Scientist: The target is the BapA prefix-like domain-containing protein from Acinetobacter indicus: MPNIAVTSKETQQLLLSADTNTVTLSENSVVKIDTAIEDVASITREGNAAIVNLKNGEKIVIESYFDDPLDSHHIVFDNGEQLYWAEFANAAGEILPTIKYHFIETIRVC

The starting nanobody is: QVQLVESGGGLVQVGGSLRLSCVVSGSIDAPSSMGWYRQAPGKRREMVADISFYGNTYYAGSVKGRFTISRDNAKKTSYLQMNNVKPEDTGVYYCRLLSLIAYWGQGTQVTVSS

The predicted pose of the binder on its target:
């Protein structure tokens, strides 16, 4: 199980850091998963949960990810050197055919 | 460094209109929602309007039909069009950018007078 760190966007406080396969979000959050984007098979939606499916068969369940408002949360992947934001759903909360990964420059450097 | 600068505040008569602008300077990682909050003396800061990166808008019940939020992603700017203003709209209006963290402006005063 990779480490999952949940950080509040409003306070920048660490809300959770654990080796776990399930988290529940209660406020605007960044969910940082310590795994390389090459190890991610897919991200799917089950109800209001986001499901991160890893290539090794592990699943990470992020409850309440799709609660309104729909763009309140971000999932980022950390390979130990670089952070990538995963764009995996559209404005209506529908899963995209492929994940678009965006390199994060500003927060990591400075 | 990310900075938010509000402008367009001031004195406006009841029933009048005012347009607030918020310009974001600096580099922003990840798509972000932009919003406007307000605070009257002795009250909590409250959400007025929010617009997602994708253009979905959200409004406090007290301003629906009177205020319109919009954004120009190329200019990194959000706008709050305040129409048919009321005395209860008086307060300091803060721009917020919600990206990987929340960024706040310094605020601009709006005063509604009869």
């Amino acid at each position: 199980m990779p480490n999952i760190a949940v950080t509040s966007k409003e306070t920048q406080q660490l809300l959770l850091s654990a080796d776990t396969n399930t988290v529940t979000l209660s406020e605007n959050s960044v969910v940082k998963i310590d795994t390389a984007i090459e190890d991610v098979a897919s991200i799917t939606r089950e109800g209001n949960a986001a499901i991160v499916n890893l290539k090794n068969g592990e699943k990470i369940v992020i409850e309440s990810y799709f609660d309104d408002p729909l763009d309140s949360h971000h999932i980022v992947f950390d390979n130990g050197e670089q952070l990538y934001w995963a764009e995996f759903a559209n404005a209506a909360g529908e899963i995209l055919p492929t994940i678009k990964y965006h390199f994060i420059e500003t927060i990591r450097v400075c | 460094q990310v900075q938010l600068v509000e402008s367009g505040g001031g004195l406006v008569q009841v029933g009048g209109s005012l347009r607030l602008s918020c310009v974001v300077s600096g580099s922003i990682d990840a798509p972000s929602s932009m919003g406007w909050y307000r605070q009257a003396p002795g009250k909590r800061r409250e959400m007025v309007a929010d617009i997602s990166f994708y253009g979905n808008t959200y409004y406090a019940g007290s301003v629906k039909g009177r205020f319109t939020i919009s954004r120009d992603n190329a200019k990194k700017t959000s706008y709050l069009q305040m129409n048919n203003v009321k005395p209860e709209d008086t307060g300091v209006y803060y721009c917020r950018l919600l990206s990987l963290i929340a960024y706040w402006g310094q605020g601009t005063q709006v005063t509604v007078s009869s």

Colleague: All structures and binding effects here are computational predictions, not experimental measurements.

Scientist: Numbering sequentially along each chain, does swapping the binder's Asp29 to Ser in CDR1 weaken the interaction?

Colleague: Yes, it is predicted to. Neither version has a reliable placement on the target, so contacts cannot say why. The starting sequence remains the working design.

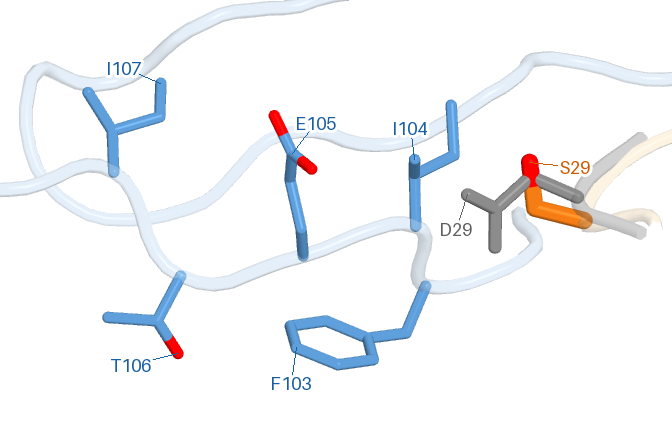
Asp29 to Ser, with the old side chain gray, the new one orange and target residues Phe103 through Ile107 blue. Dashes in these pictures mark polar contacts in a single prediction; the text goes by what most predictions agree on, which may be fewer bonds.

Scientist: Is Ile101 to Thr with Ala102 to Tyr, in CDR3, a gain, a loss or neutral?

Colleague: A predicted loss. Again there is no dependable complex to explain it, and both swaps are dropped.

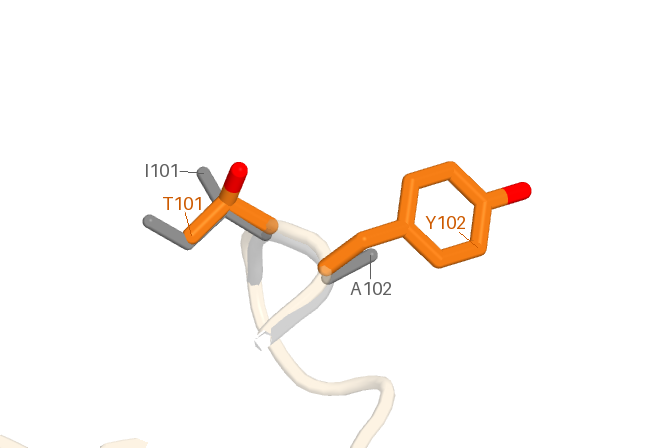
Ile101 to Thr and Ala102 to Tyr, with the old binder overlaid on the new pose and no target residue close enough to draw.

Scientist: Does the CDR1 mutant with Ala30 to Val and Ser32 to Gly bind more poorly?

Colleague: No, it is predicted to bind more strongly, and a well-defined complex appears. The binder's Val30 rests against the target's His74 and Trp85, while Gly32 makes no lasting contact. Valine's extra methyl groups plausibly suit those rings, though the swaps come together. Both enter the working design.

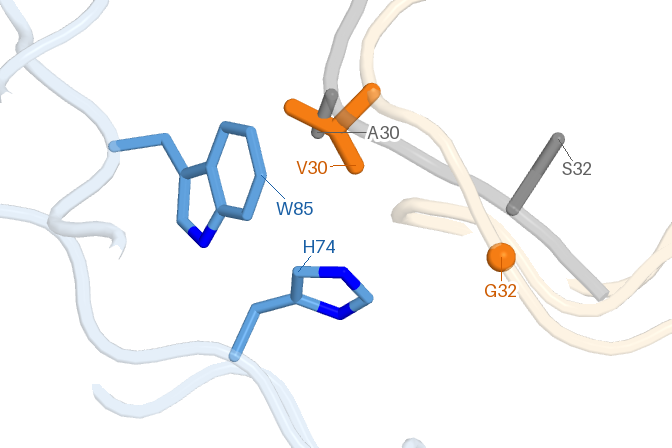
Ala30 to Val and Ser32 to Gly, with target His74 and Trp85.

Scientist: Is the interaction likely to be reinforced by Ser52 to Ala with Tyr58 to Ala, in CDR2?

Colleague: No, predicted binding stays about the same. Ser52 lies against target Asp71, and Tyr58 meets target Asp68 and Pro69 and hydrogen-bonds to the Leu70 backbone. The alanines only graze that loop, and binder Asn56 loses its bond to the target's Ala91 backbone. However, binder Asp29 gains hydrogen bonds to target Glu105 and Thr106, which may compensate. Neither swap is kept.

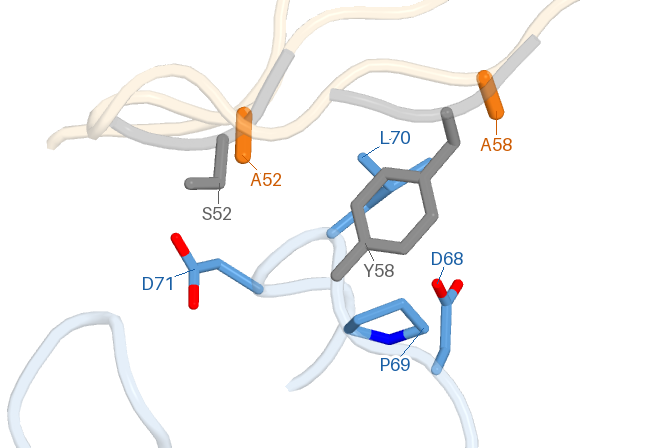
Ser52 to Ala and Tyr58 to Ala, with target Asp68 through Asp71.

Scientist: Is binding worse or better with Leu100 to Gln in CDR3?

Colleague: Far worse, in the prediction. Leu100 nestles against the target's own Val30, His74 and Ile104, whereas the mutant has no reliable placement. A polar amide probably suits this largely hydrophobic patch poorly. Leucine stays.

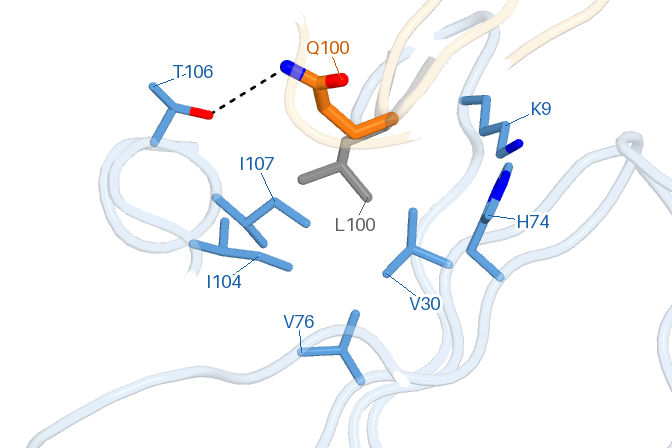
Leu100 to Gln, with target residues including Val30, His74 and Ile104.

Scientist: Is the Asp29 to Leu mutant worth synthesizing for tighter binding?

Colleague: No, it is expected to bind worse, and its position on the target becomes uncertain. Asp29 only brushes target Thr106 in the working design, so contacts explain little. Aspartate stays.

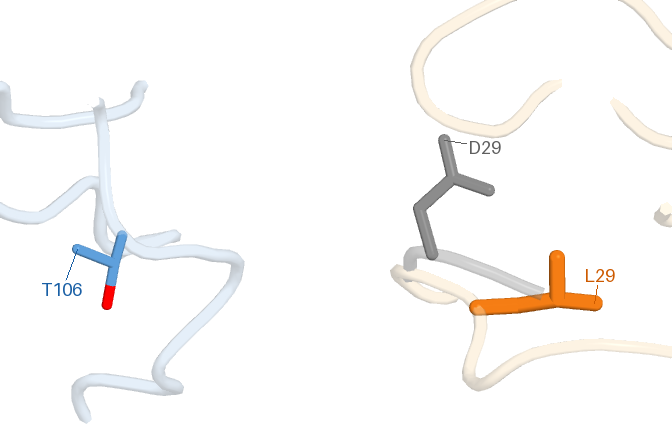
Asp29 to Leu, with target Thr106.

Scientist: Does Leu98 to His with Leu100 to Gln weaken the interaction?

Colleague: Yes, the predicted weakening is large, and no clear complex remains. Leu98 in CDR3 normally sits against target Lys9, Asn28 and Ser72, while Leu100 covers its hydrophobic patch. Gln100 is very damaging alone, so the histidine's share is unknown. Both leucines stay.

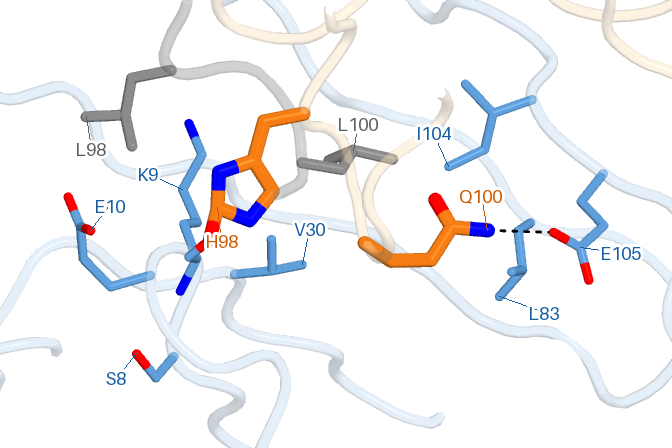
Leu98 to His and Leu100 to Gln, with target residues including Lys9, Glu10, Val30 and Ile104.

Scientist: How would you label the binder's Val30 to Tyr: gain, loss or neutral?

Colleague: A large predicted loss. Valine fits against target His74 and Trp85, but tyrosine leaves the binding arrangement unresolved. Its ring may be too bulky there, and valine stays.

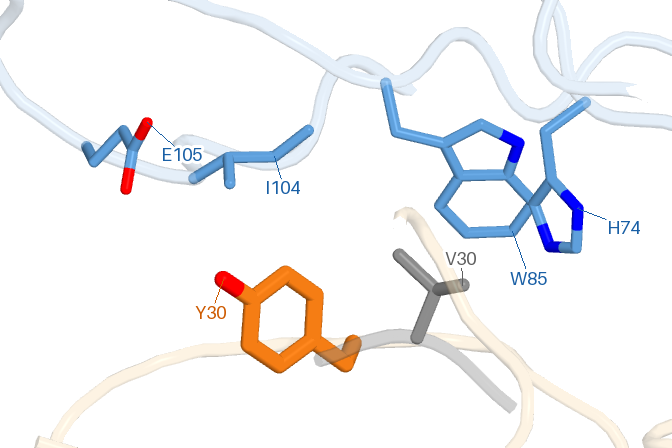
Binder Val30 to Tyr, with target His74, Trp85, Ile104 and Glu105.

Scientist: Does the mutant with Phe53 to Tyr and Tyr58 to Asp bind more poorly than the working design?

Colleague: No, it is predicted to bind far more strongly, and both CDR2 swaps are kept. Tyr53 retains the hydrogen bond from its backbone to target Asp71 and now also presses against that residue. Asp58 gives up the tyrosine's target contacts. Binder Asp29 gains hydrogen bonds to the backbones of target Glu105 and Thr106 and to the Thr106 side chain.

Meanwhile, binder Tyr54 and Asn56 lose hydrogen bonds to target Glu87 and Ala91, respectively, and binder Leu98 leaves target Ser72. The double alanine mutant gains the same Asp29 bonds without improving, so those alone don't explain the result, and neither swap can take sole credit.

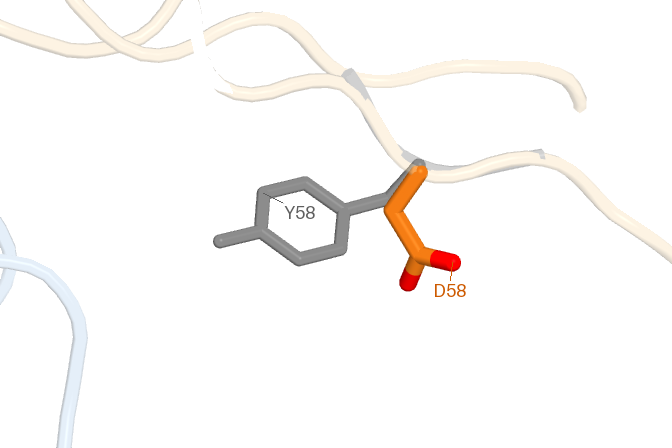
Tyr58 to Asp, with the old binder overlaid on the new pose and no target residue close enough to draw.

Scientist: Is Ser52 to Gly likely to reinforce the interaction?

Colleague: No, it is predicted to undermine it. Serine skims target Asp71, and glycine skims Leu70 and Asp71. The clearer changes lie elsewhere: binder Asp29 loses both bonds to the target backbone and binder Tyr54 loses its packing against Asp71, although binder Ala102 gains contact with target Glu10. Glycine's flexibility may loosen CDR2. Serine stays.

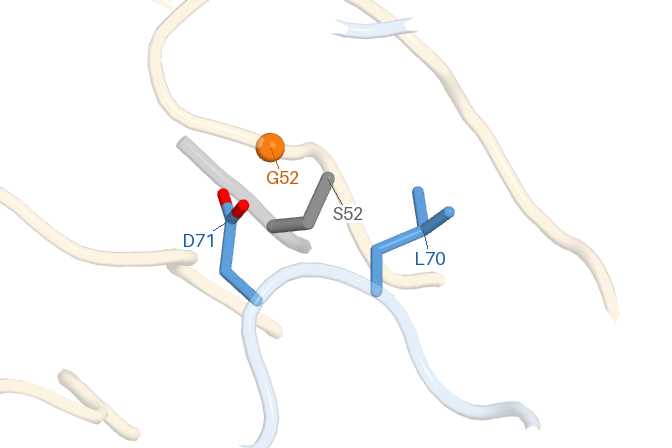
Ser52 to Gly, with target Leu70 and Asp71.

Scientist: Is binding worse or better with the binder's Val30 to Phe?

Colleague: Computed binding is far worse. Valine's fit against target His74 and Trp85 gives way to an uncertain placement. Phenylalanine lacks tyrosine's hydroxyl, so bulk looks like their shared problem. Valine stays.

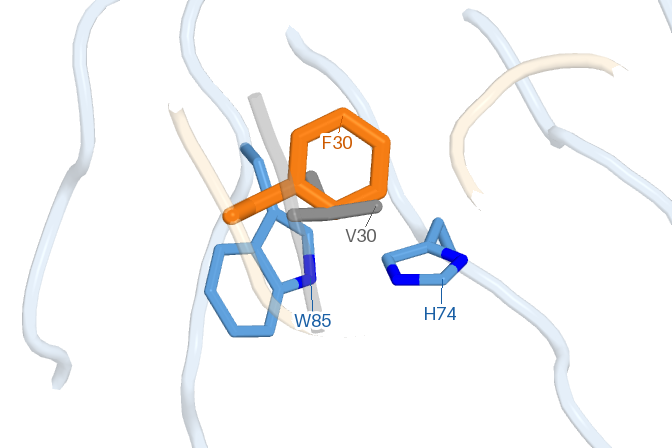
Binder Val30 to Phe, with target His74 and Trp85.

Scientist: Is the CDR1 mutant with Ser27 to Tyr and Val30 to Leu worth making?

Colleague: No, it is expected to bind far worse and has no dependable placement. Ser27 only grazes target Thr106, while the binder's Val30 meets the two target rings. Leucine may also be too large there, but Tyr27 could contribute. Both swaps are dropped.

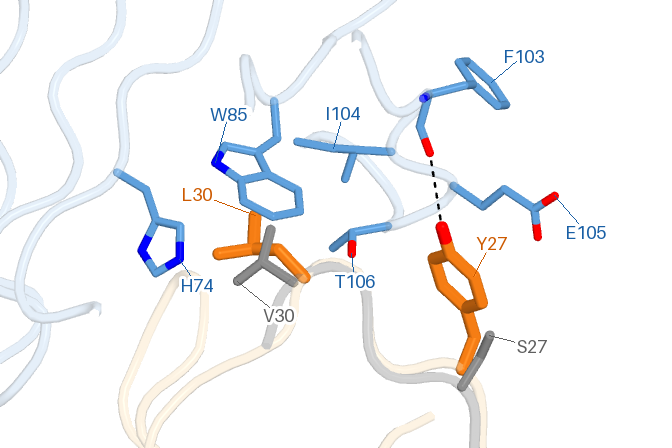
Binder Ser27 to Tyr and Val30 to Leu, with target residues including His74, Trp85 and Thr106.

Scientist: Does Tyr54 to Val with Leu98 to Pro weaken the interaction?

Colleague: Yes, severely, according to the prediction. In the working design, Tyr54 in CDR2 covers target Leu70, Asp71 and Ala91, and Leu98 meets target Lys9, Glu10 and Asn28. The mutant sits differently, with Val54 brushing target Gln12, Leu83 and Glu105 and Pro98 holding no stable contact. Valine's shorter reach or proline's backbone constraint could be responsible. Neither is kept.

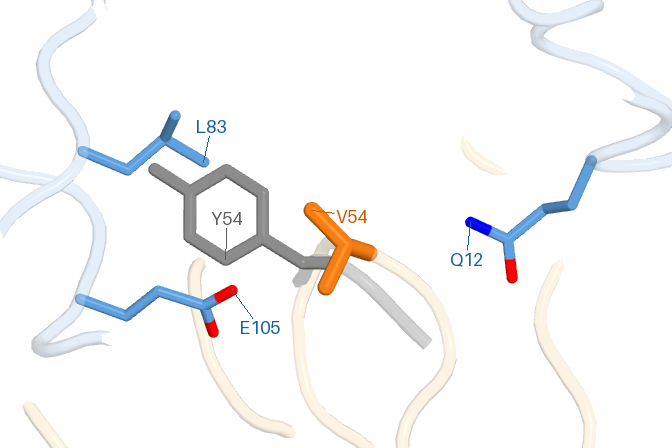
Tyr54 to Val, with the old binder overlaid on the new pose and target Gln12, Leu83 and Glu105.

Scientist: Gain, loss or neutral for Gly32 to Lys in CDR1?

Colleague: A large computed loss. Glycine lightly touches target Asp71, and lysine yields no clear complex despite offering an opposite charge. There may be no room for so long a side chain. The swap is dropped.

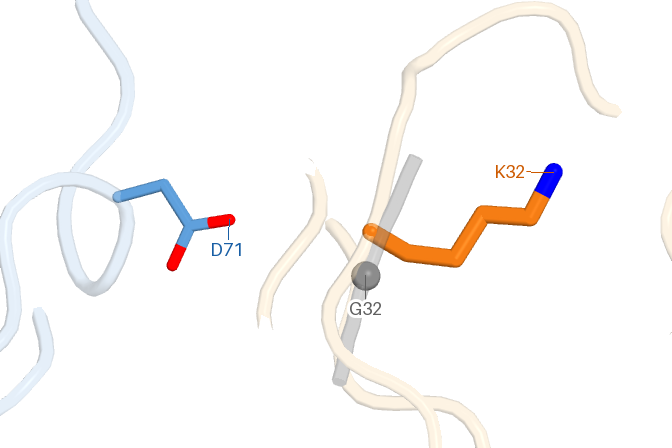
Gly32 to Lys, with target Asp71.

Scientist: Does the Gly32 to Ser mutant bind more poorly than the working design?

Colleague: No, it is predicted to bind more strongly, so the original serine returns to the working design. Both residues only graze target Asp71, so those contacts don't explain the gain. Serine may steady the loop while remaining small. This also suggests that valine drives the earlier gain from the paired CDR1 swaps.

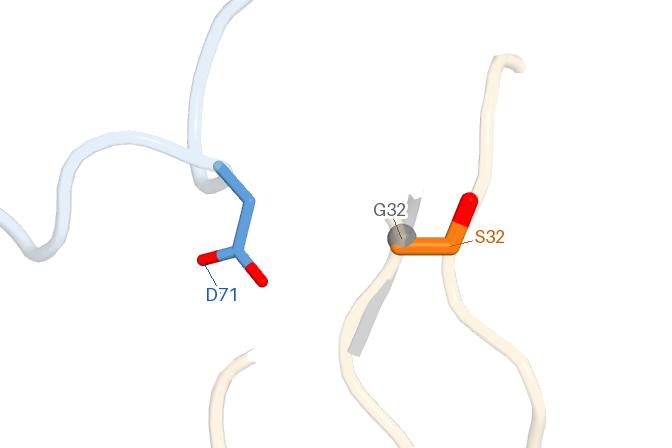
Gly32 to Ser, with target Asp71.

Scientist: Is the interaction likely to be reinforced by Leu98 to Arg with Leu100 to Phe?

Colleague: No, the modelled interaction is badly undermined. Leu98 lies against target Lys9, Glu10 and Asn28, and Leu100 against target Val30, His74, Ile104 and Ile107, but the mutant cannot be placed reliably. Added charge, added bulk or both may spoil the fit. The leucines stay.

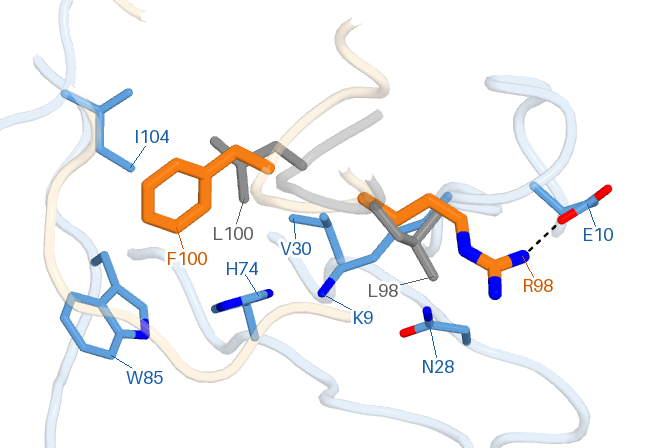
Leu98 to Arg and Leu100 to Phe, with target residues including Lys9, Glu10, Val30 and His74.

Scientist: Is binding worse or better with Arg96 to Tyr and Tyr103 to Met, in CDR3?

Colleague: Far worse, as modelled. Arg96 forms a salt bridge with target Glu10, whereas the uncharged Tyr96 makes no lasting contact. Binder Leu98 also loses Glu10. Met103 packs against target Ile107, which Tyr103 only brushes, and binder Asp29 and Ala102 gain contacts with Ile107 and Glu10, respectively. The lost salt bridge may outweigh these, though it isn't tested alone. Neither swap is kept.

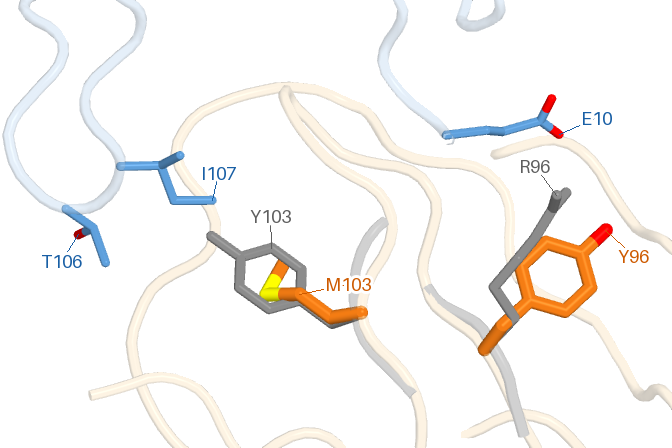
Arg96 to Tyr and Tyr103 to Met, with target Glu10, Thr106 and Ile107.

Scientist: Is Asp29 to Thr worth synthesizing for tighter binding?

Colleague: No, it is predicted to bind worse. Threonine keeps the packing against target Ile104 but loses Thr106 and the hydrogen bond to the Glu105 backbone. Its hydroxyl probably cannot replace a carboxylate, which can accept several hydrogen bonds. Aspartate stays.

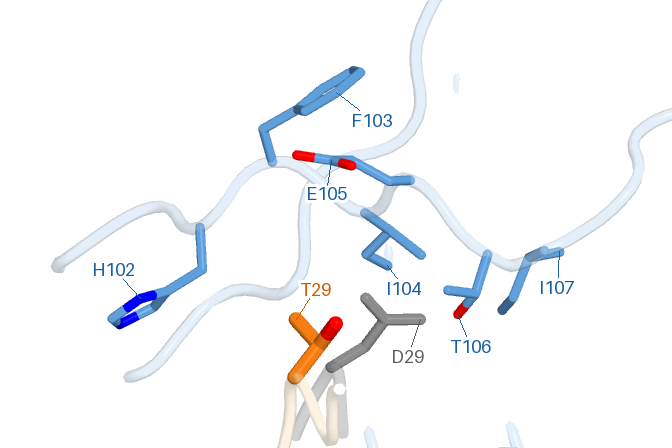
Asp29 to Thr, with target His102 through Ile107.

Scientist: Which design is best overall?

Colleague: The one carrying Ala30 to Val, Phe53 to Tyr and Tyr58 to Asp. It has a confidently modelled interface and is predicted to bind far better than the start: QVQLVESGGGLVQVGGSLRLSCVVSGSIDVPSSMGWYRQAPGKRREMVADISYYGNTDYAGSVKGRFTISRDNAKKTSYLQMNNVKPEDTGVYYCRLLSLIAYWGQGTQVTVSS

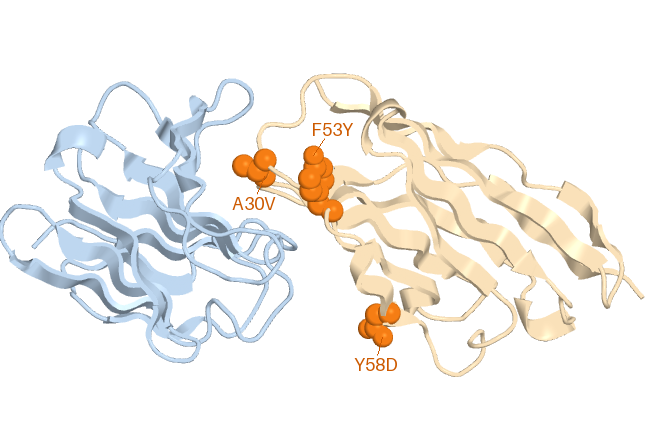
The final complex, with the target pale blue, the binder pale orange and side chains that differ from the start as orange spheres.

Scientist: What does this target want from a binder?

Colleague: In CDR1, the predictions favor aspartate at 29 for hydrogen bonds to target Glu105 and Thr106, a compact valine at 30 against target His74 and Trp85, and a small serine at 32. The backbones of binder Pro31 and Ser33 bond to target His74 and Asp71, respectively. In CDR2, they favor tyrosines at 53 and 54 around target Asp71, with Tyr53 tested only alongside Asp58, which needs no target contact.

In CDR3, they favor a positive Arg96 opposite target Glu10, Leu98 against target Lys9, Glu10 and Asn28, and Leu100 on the hydrophobic patch around target Val30 and Ile104. Binder Ile101 meets target Gln12, and the backbones of binder Ser99 and Ala102 bond to target Lys9.

The predictions argue against serine, leucine or threonine at binder position 29, aromatic rings at 30, lysine at 32, glycine at 52 and glutamine at 100.